Student: This site is largely helical, with hydrocarbon side chains lying among glutamates and lysines. How does a binder cover the greasy parts without stranding charges away from water?

Tutor: That is the problem posed by our target, an Rpn family recombination-promoting nuclease/putative transposase from Oscillatoriophycideae, or possibly one domain of it.

Student: The target sequence is: MLVLSELKKTKVYQEALAEGKEIAKLETIPNLLQEGFNSEKIDQLLNLPLDTVEQIVKENHKKN

The starting binder, a nanobody, is: QVQLVESGGGLVQAGGSLRLSCAVSGRTSSVILVGWFRQAPGKEREFVAGITWNSGSTYVADSAKGRFTISRDNAKNSVYLQMDSLKPEDTALYYCAAFSLDFSGSRGGFVVDEYWGQGTQVTVSS

Folding the sequences together gives this model.
């Protein structure tokens, strides 16, 4: 029987948490670009993979 | 703030099926996991099945494995629990819950908030 406290130790909960944290960080990137930060500084600030940051920057340029 | 409304409960004969629905509304963009729980009288609330909100990965507890399936309709922000081969021991009040990630803003802190529905009764007669 899995009670709520045991759920938080499961792989499914930890996967959901990790995915959510990454998405929350990514959602800040357009605002940081508008503030003048470049990809390298955004990577340092958010501690994200540089490839991930560069993909978001490329998608943001397409809207311009 | 996230609101959840369960439906689909009822009385069913052993061996029968029910489909529970959970409508998720409010700040759904912050939700990371939705799960079904159940509680029989005098027992602790137990986890039955869950689905990750962003990737759609699923988990079903051992007691329900092979009999219950969790799924999601992205367009309706709804989560379903298909319950097949029901047994009298499945009788319980079934709750859906949403786990929502909130950024506290201080030193990169994240907080997980829990939101619960009021529950829907499932009764399996032999």
């Amino acid at each position: 029987m899995l009670v709520l406290s045991e759920l938080k130790k499961t792989k499914v909960y930890q996967e959901a948490l990790a995915e959510g944290k990454e998405i929350a960080k990514l959602e800040t990137i357009p605002n940081l670009l508008q503030e003048g930060f470049n990809s390298e500084k955004i990577d340092q600030l958010l501690n994200l993979p540089l490839d991930t940051v560069e993909q978001i920057v490329k998608e943001n340029h397409k809207k311009n | 703030q996230v609101q959840l409304v369960e439906s689909g409960g009822g009385l069913v004969q052993a061996g029968g099926s029910l489909r529970l629905s959970c409508a998720v509304s409010g700040r759904t963009s912050s939700v990371i996991l939705v799960g079904w729980f159940r509680q029989a009288p005098g027992k602790e609330r137990e986890f039955v099945a869950g689905i990750t909100w962003n990737s759609g990965s699923t988990y079903v507890a051992d007691s329900a494995k092979g009999r219950f399936t969790i799924s999601r309709d992205n367009a309706k922000n709804s989560v379903y629990l298909q319950m097949d081969s029901l047994k009298p021991e499945d009788t319980a009040l079934y709750y859906c819950a949403a786990f929502s990630l909130d950024f506290s803003g201080s030193r990169g802190g994240f907080v997980v908030d829990e939101y619960w529905g009021q529950g829907t009764q499932v009764t399996v007669s032999s």

Tutor: Numbering runs sequentially along each chain, without an antibody scheme. All structures and binding changes here are computed, with nothing measured at the bench. Each design is compared with the baseline, the best design so far.

Student: What about tyrosine 59 to lysine, in the binder's CDR2 loop? The ring rests on target Leu2 and Val12.

Tutor: Predicted binding is about the same, so the baseline stands. Lysine keeps Val12 and trades Leu2 for target Thr10. Its hydrocarbon stem may substitute adequately for the ring.

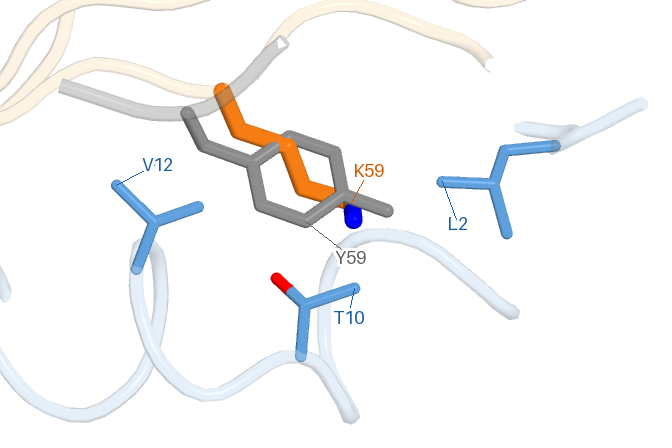
Tyrosine 59 to lysine beside target Leu2, Thr10 and Val12, with the old side chain gray, the new one orange and target residues blue. The close-ups each come from a single predicted structure, whose polar contacts are dashed; the discussion ignores those that don't recur across predictions.

Student: Take isoleucine 32 to phenylalanine and leucine 33 to arginine in CDR1, with phenylalanine 110 to isoleucine in CDR3. On the target, Ile32 touches Ala16 and Leu17, Leu33 touches Tyr13 and Ala16, and Phe110 touches Lys21 and Ala24.

Tutor: The combination is computed to be highly unfavorable and is dropped. No reliable binding arrangement emerges. Burying arginine against a nonpolar patch is a plausible cause, but the mutations cannot be separated.

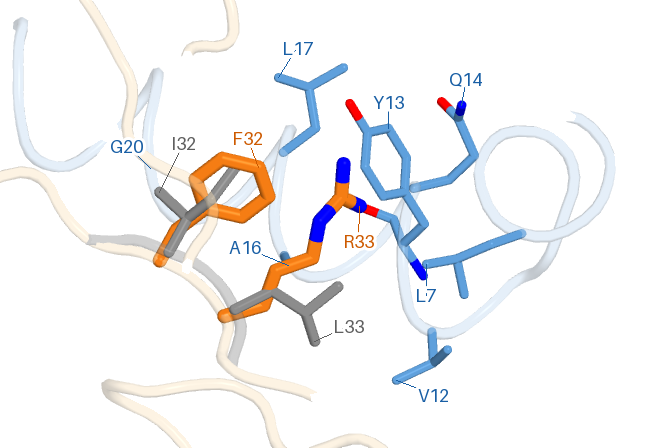
Leucine 33 to arginine and isoleucine 32 to phenylalanine, overlaid on the baseline's pose near target Tyr13, Ala16 and Leu17.

Student: And aspartate 113 to asparagine? This CDR3 residue has no lasting contact with the target.

Tutor: The score hardly moves, and the baseline stays. Asparagine makes no lasting contact either, so this charge seems to matter little.

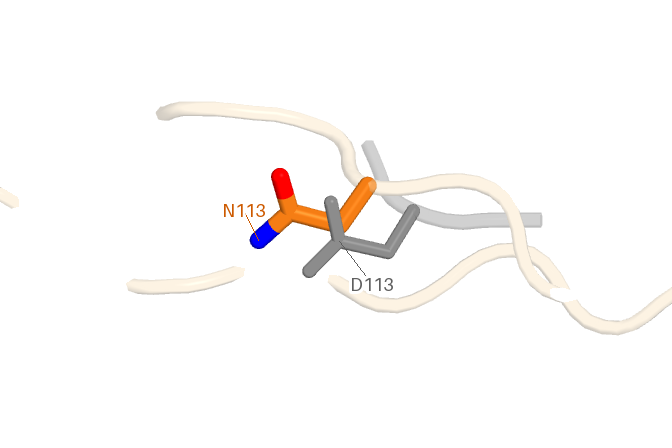
Aspartate 113 to asparagine, with no target residue near enough to draw.

Student: Consider asparagine 54 to isoleucine, leucine 101 to isoleucine, phenylalanine 110 to glycine and valine 112 to isoleucine. Asn54 meets target Ile23, Leu101 meets Gly20 and Lys21, Phe110 covers Lys21 and Ala24, and Val112 grazes Tyr13 and Leu17.

Tutor: This design is inferior by the score and is set aside. Ile54 adds target Glu19, Ile101 keeps the same partners, Ile112 settles on Leu17, and binder Phe103 reaches Ala24. Gly110, however, loses hold of the target. Removing that ring may outweigh the gains, though no mutation is isolated.

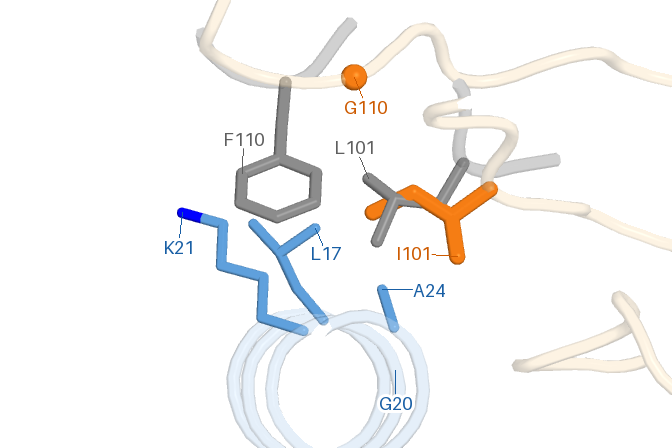
Leucine 101 to isoleucine and phenylalanine 110 to glycine beside target Leu17, Gly20, Lys21 and Ala24.

Student: What of threonine 52 to valine, with serine 55, serine 100 and aspartate 102 each to threonine? Thr52 lies on target Ala16, Ser55 hydrogen-bonds to Glu19, and the other two make no stable contact.

Tutor: Predicted binding is stronger, and all four enter the baseline. Val52 packs on target Glu15 and Ala16, while Thr55 hydrogen-bonds to Glu15 and leans on Glu19. Thr102 brushes Ala24, and Thr100 stays clear. Elsewhere, binder Arg27 forms a salt bridge and Ser29 a hydrogen bond with target Glu27, and binder Asn54 leaves Ile23 to bond with Glu19's backbone. The loops appear to seat better, but the credit belongs to the group.

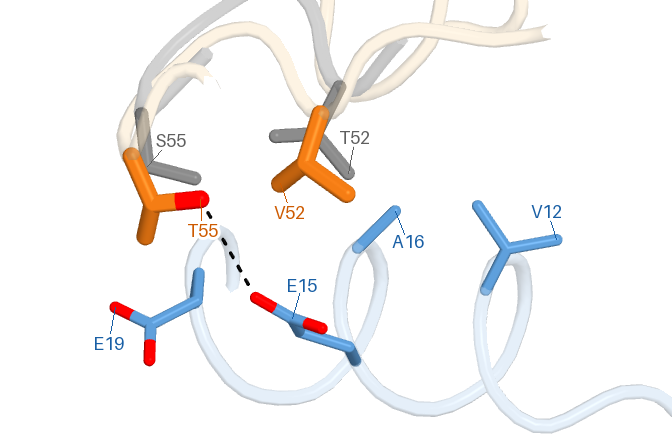
Threonine 52 to valine and serine 55 to threonine beside target Val12, Glu15, Ala16 and Glu19.

Student: How does arginine 27 to lysine fare, given that CDR1 salt bridge to target Glu27?

Tutor: It is computed to be neutral, so arginine stays. Lysine preserves the bridge, although binder Asn54 loses its backbone bond. Either positive side chain seems to serve.

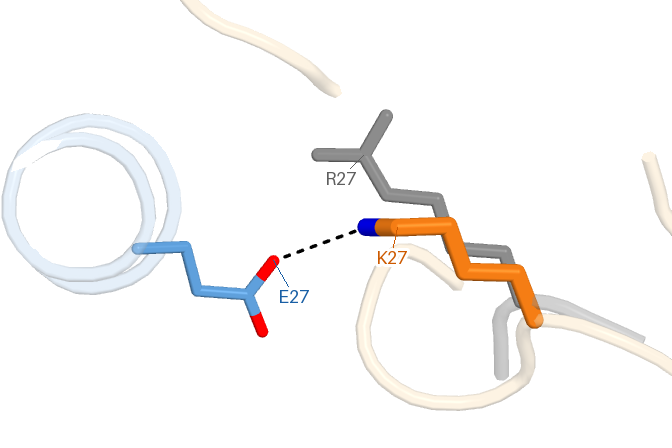
Arginine 27 to lysine beside target Glu27.

Student: Suppose we combine leucine 33 to glutamine, asparagine 54 to aspartate and serine 57 to tyrosine. Leu33 sits on target Tyr13 and Ala16, Asn54 bonds to Glu19's backbone, and Ser57 bonds to Glu15.

Tutor: Predicted binding is far weaker, with no dependable placement of the binder, so the design is discarded. Glutamine brings polarity to a greasy patch, aspartate brings negative charge near glutamates, and tyrosine may crowd a serine's space. Any of these could contribute.

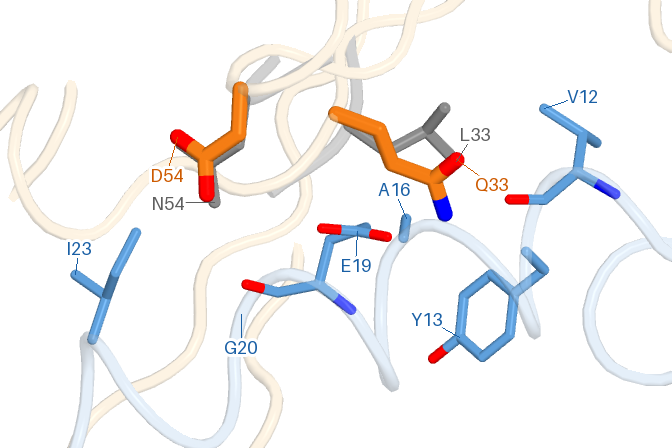
Leucine 33 to glutamine and asparagine 54 to aspartate, overlaid on the baseline's pose near target Tyr13, Ala16, Glu19 and Ile23.

Student: What happens with phenylalanine 103 to leucine? This CDR3 ring spans target Ala24, Lys25, Thr28 and Leu46.

Tutor: The mutation is computed to be unfavorable, and the ring stays. Leucine only skims Ala24 and Thr28, while binder Phe37 and Phe99 lose target Leu4 and Tyr13, respectively. This surface probably needs a ring's reach and broad face.

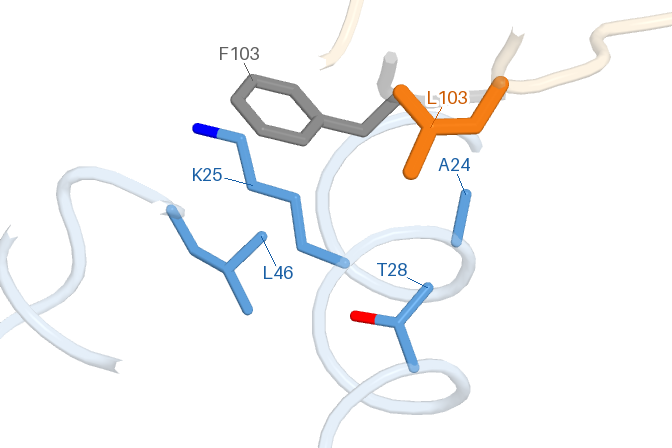
Phenylalanine 103 to leucine beside target Ala24, Lys25, Thr28 and Leu46.

Student: And tyrosine 59 to tryptophan, phenylalanine 103 to tyrosine and glycine 109 to glutamate? Tyr59 touches target Val12 and bonds to Glu15, Phe103 covers the patch just described, and Gly109 has no regular partner.

Tutor: By the score this design is superior, and it becomes the baseline. Trp59 keeps Val12 without the hydrogen bond, Tyr103 holds Ala24, Lys25 and Leu46, and Glu109 finds no partner. Binder framework residue Phe47 shifts from target Leu2 to Val12, while binder Arg27 and Asn54 lose their polar links. These contacts do not readily explain the gain.

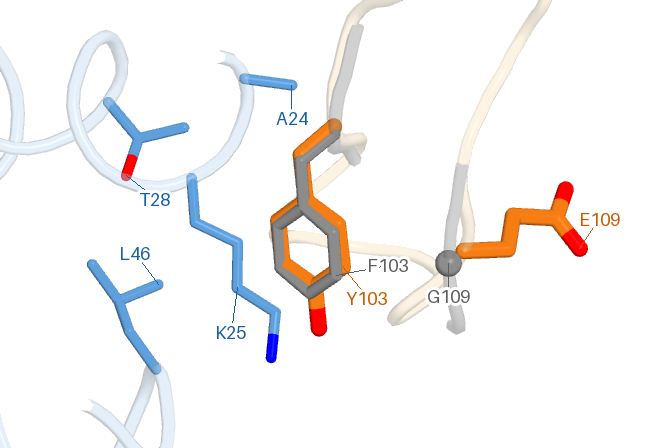
Phenylalanine 103 to tyrosine and glycine 109 to glutamate, with target Ala24, Lys25, Thr28 and Leu46.

Student: What about threonine 55 to valine? The threonine bonds to target Glu15 and rests on Glu19.

Tutor: Predicted binding is essentially unchanged, and threonine stays. Valine, similar in shape, keeps Glu19 but cannot form the hydrogen bond, and binder Arg27's salt bridge returns. The hydroxyl looks dispensable here.

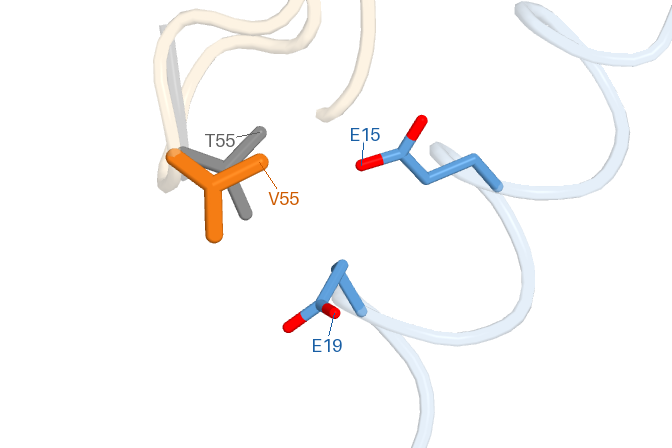
Threonine 55 to valine beside target Glu15 and Glu19.

Student: Now take serine 29 to glycine, glycine 50 to valine and leucine 101 to isoleucine. Ser29 bonds to target Glu27, Gly50 grazes Val12, and Leu101 lies across Leu17, Gly20, Lys21 and Ala24.

Tutor: Together they are computed to be unfavorable and are not kept. Gly29 loses the bond, Val50 only brushes Leu7 and Val12, and Ile101 gives up Leu17 and Ala24. Binder Val52 and Thr55 also leave target Glu15, though binder Glu114 pairs with target Lys8. Isoleucine, branching nearer the backbone, may fit this helix less well, but it never appears alone.

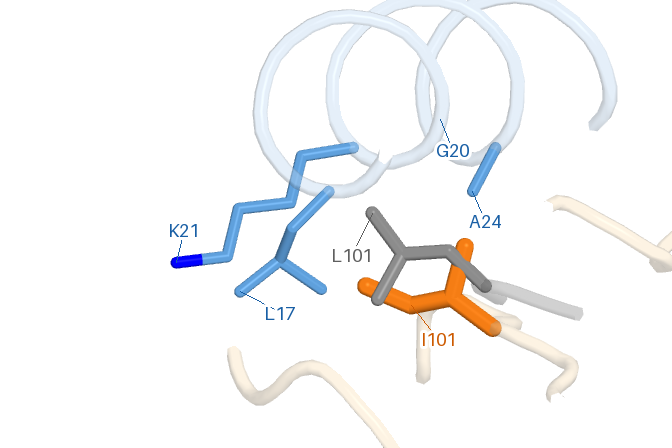
Leucine 101 to isoleucine beside target Leu17, Gly20, Lys21 and Ala24.

Student: How about isoleucine 32 to phenylalanine, threonine 102 to leucine and tyrosine 103 to leucine? Ile32 meets target Ala16 and Leu17, Thr102 skims Ala24, and Tyr103 covers Ala24, Lys25 and Leu46.

Tutor: Predicted binding is weaker, so the baseline holds. Phe32 adds target Tyr13, but neighboring binder Leu33 loses Ala16. Leu102 makes no stable contact, and Leu103 exchanges Leu46 for Thr28. That fits the earlier result for leucine at 103, although the other mutations may share responsibility.

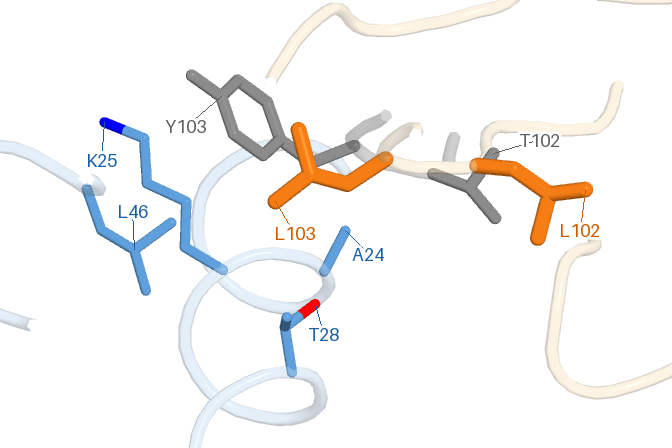
Tyrosine 103 to leucine and threonine 102 to leucine beside target Ala24, Lys25, Thr28 and Leu46.

Student: What does leucine 33 to methionine do, where the leucine sits on target Tyr13 and Ala16?

Tutor: The two are level by the score, and leucine remains. Methionine keeps those partners and adds target Leu7 and Val12. A flexible nonpolar chain seems acceptable, but touching more residues need not improve the prediction.

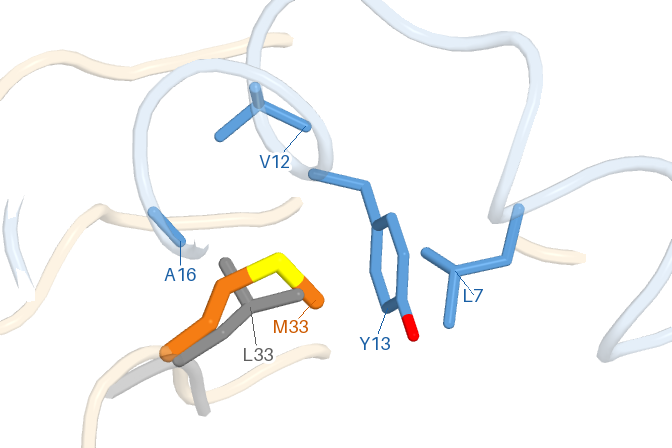
Leucine 33 to methionine beside target Leu7, Val12, Tyr13 and Ala16.

Student: And phenylalanine 110 to tyrosine? The ring lies against target Lys21, Ala24 and Lys25.

Tutor: This is computed to make little difference and is not adopted. Tyrosine keeps the same partners. Either ring can presumably lie along the lysines' hydrocarbon stems, leaving their charged tips in water.

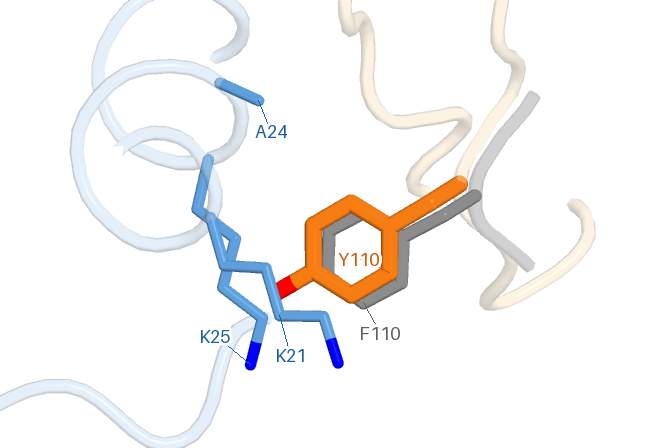
Phenylalanine 110 to tyrosine beside target Lys21, Ala24 and Lys25.

Student: Consider glycine 50 to serine, valine 52 to isoleucine and tyrosine 103 to phenylalanine. Gly50 skims target Val12, Val52 meets Glu15 and Ala16, and Tyr103 covers Ala24, Lys25 and Leu46.

Tutor: The result is inferior by the score, leaving the baseline in place. Ser50 still only skims Val12, Ile52 adds Val12, and Phe103 adds Thr28. However, binder Thr55 and Ser57 lose their bonds to target Glu15, and binder Phe47 leaves Val12. Extra bulk may displace CDR2, though the missing tyrosine hydroxyl could also matter.

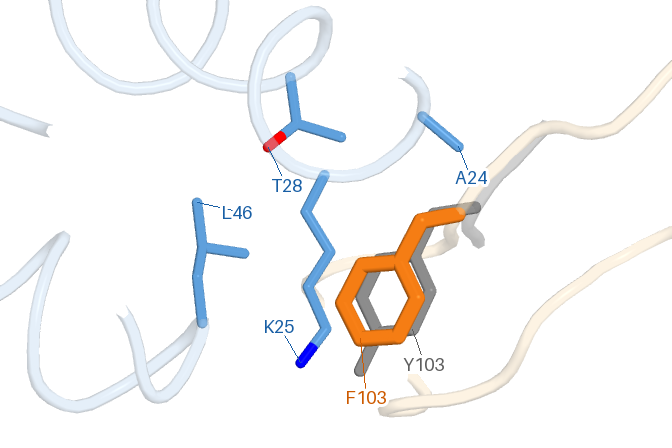
Tyrosine 103 to phenylalanine beside target Ala24, Lys25, Thr28 and Leu46.

Student: What about glycine 105 to valine? This CDR3 glycine makes no sustained contact with the target.

Tutor: The mutation is computed to be favorable and joins the baseline. Valine packs against target Thr28, Leu32 and Leu45. As the sole change, it earns the credit, probably by covering a hydrophobic patch that glycine leaves open.

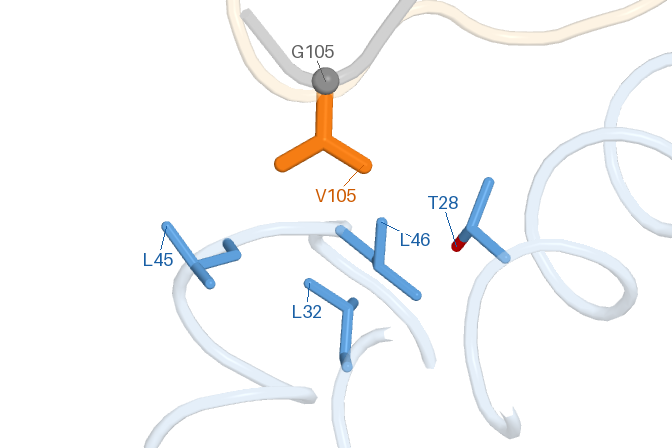
Glycine 105 to valine beside target Thr28, Leu32, Leu45 and Leu46.

Student: Which design is best overall?

Tutor: That one, carrying Val52, Thr55, Trp59, Thr100, Thr102, Tyr103, Val105 and Glu109. Its predicted binding is much stronger than the starting design's, though confidence in the modelled interface is only moderate.

Its sequence is: QVQLVESGGGLVQAGGSLRLSCAVSGRTSSVILVGWFRQAPGKEREFVAGIVWNTGSTWVADSAKGRFTISRDNAKNSVYLQMDSLKPEDTALYYCAAFTLTYSVSRGEFVVDEYWGQGTQVTVSS

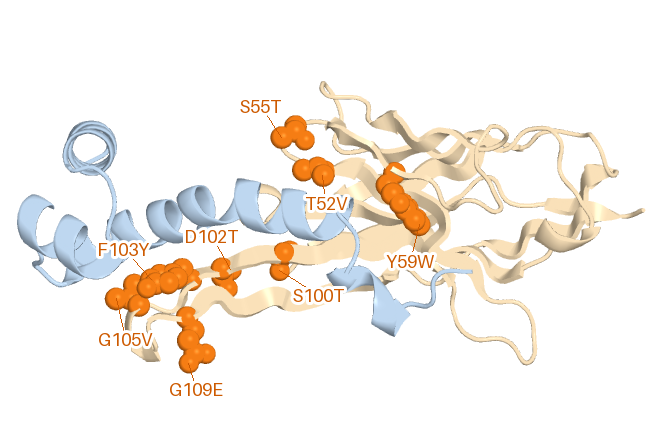
The whole final complex, with the target pale blue, the binder pale orange and side chains that differ from the start as orange spheres.

Student: So what does this target want from a binder?

Tutor: The predictions favor nonpolar cover along its helices. Binder Ile32, Leu33, Phe47, Val52, Trp59 and Phe99 cover the stretch from target Leu7 to Leu17, with leucine or methionine serving at 33. In CDR3, they favor Leu101 over target Gly20, aromatic rings at 103 and 110 around Ala24 and Lys25, and valine at 105 against Leu32 and Leu45.

Binder Arg27 and Ser29 meet target Glu27, and Thr55 and Ser57 meet Glu15, though positions 27 and 55 tolerate similar replacements. The clearest thing to avoid is leucine in place of the ring at 103. Polar or charged residues at 33, loss of the ring at 110 and added bulk at 32 or 50 also look risky in the predictions, but that evidence comes only from combined mutations.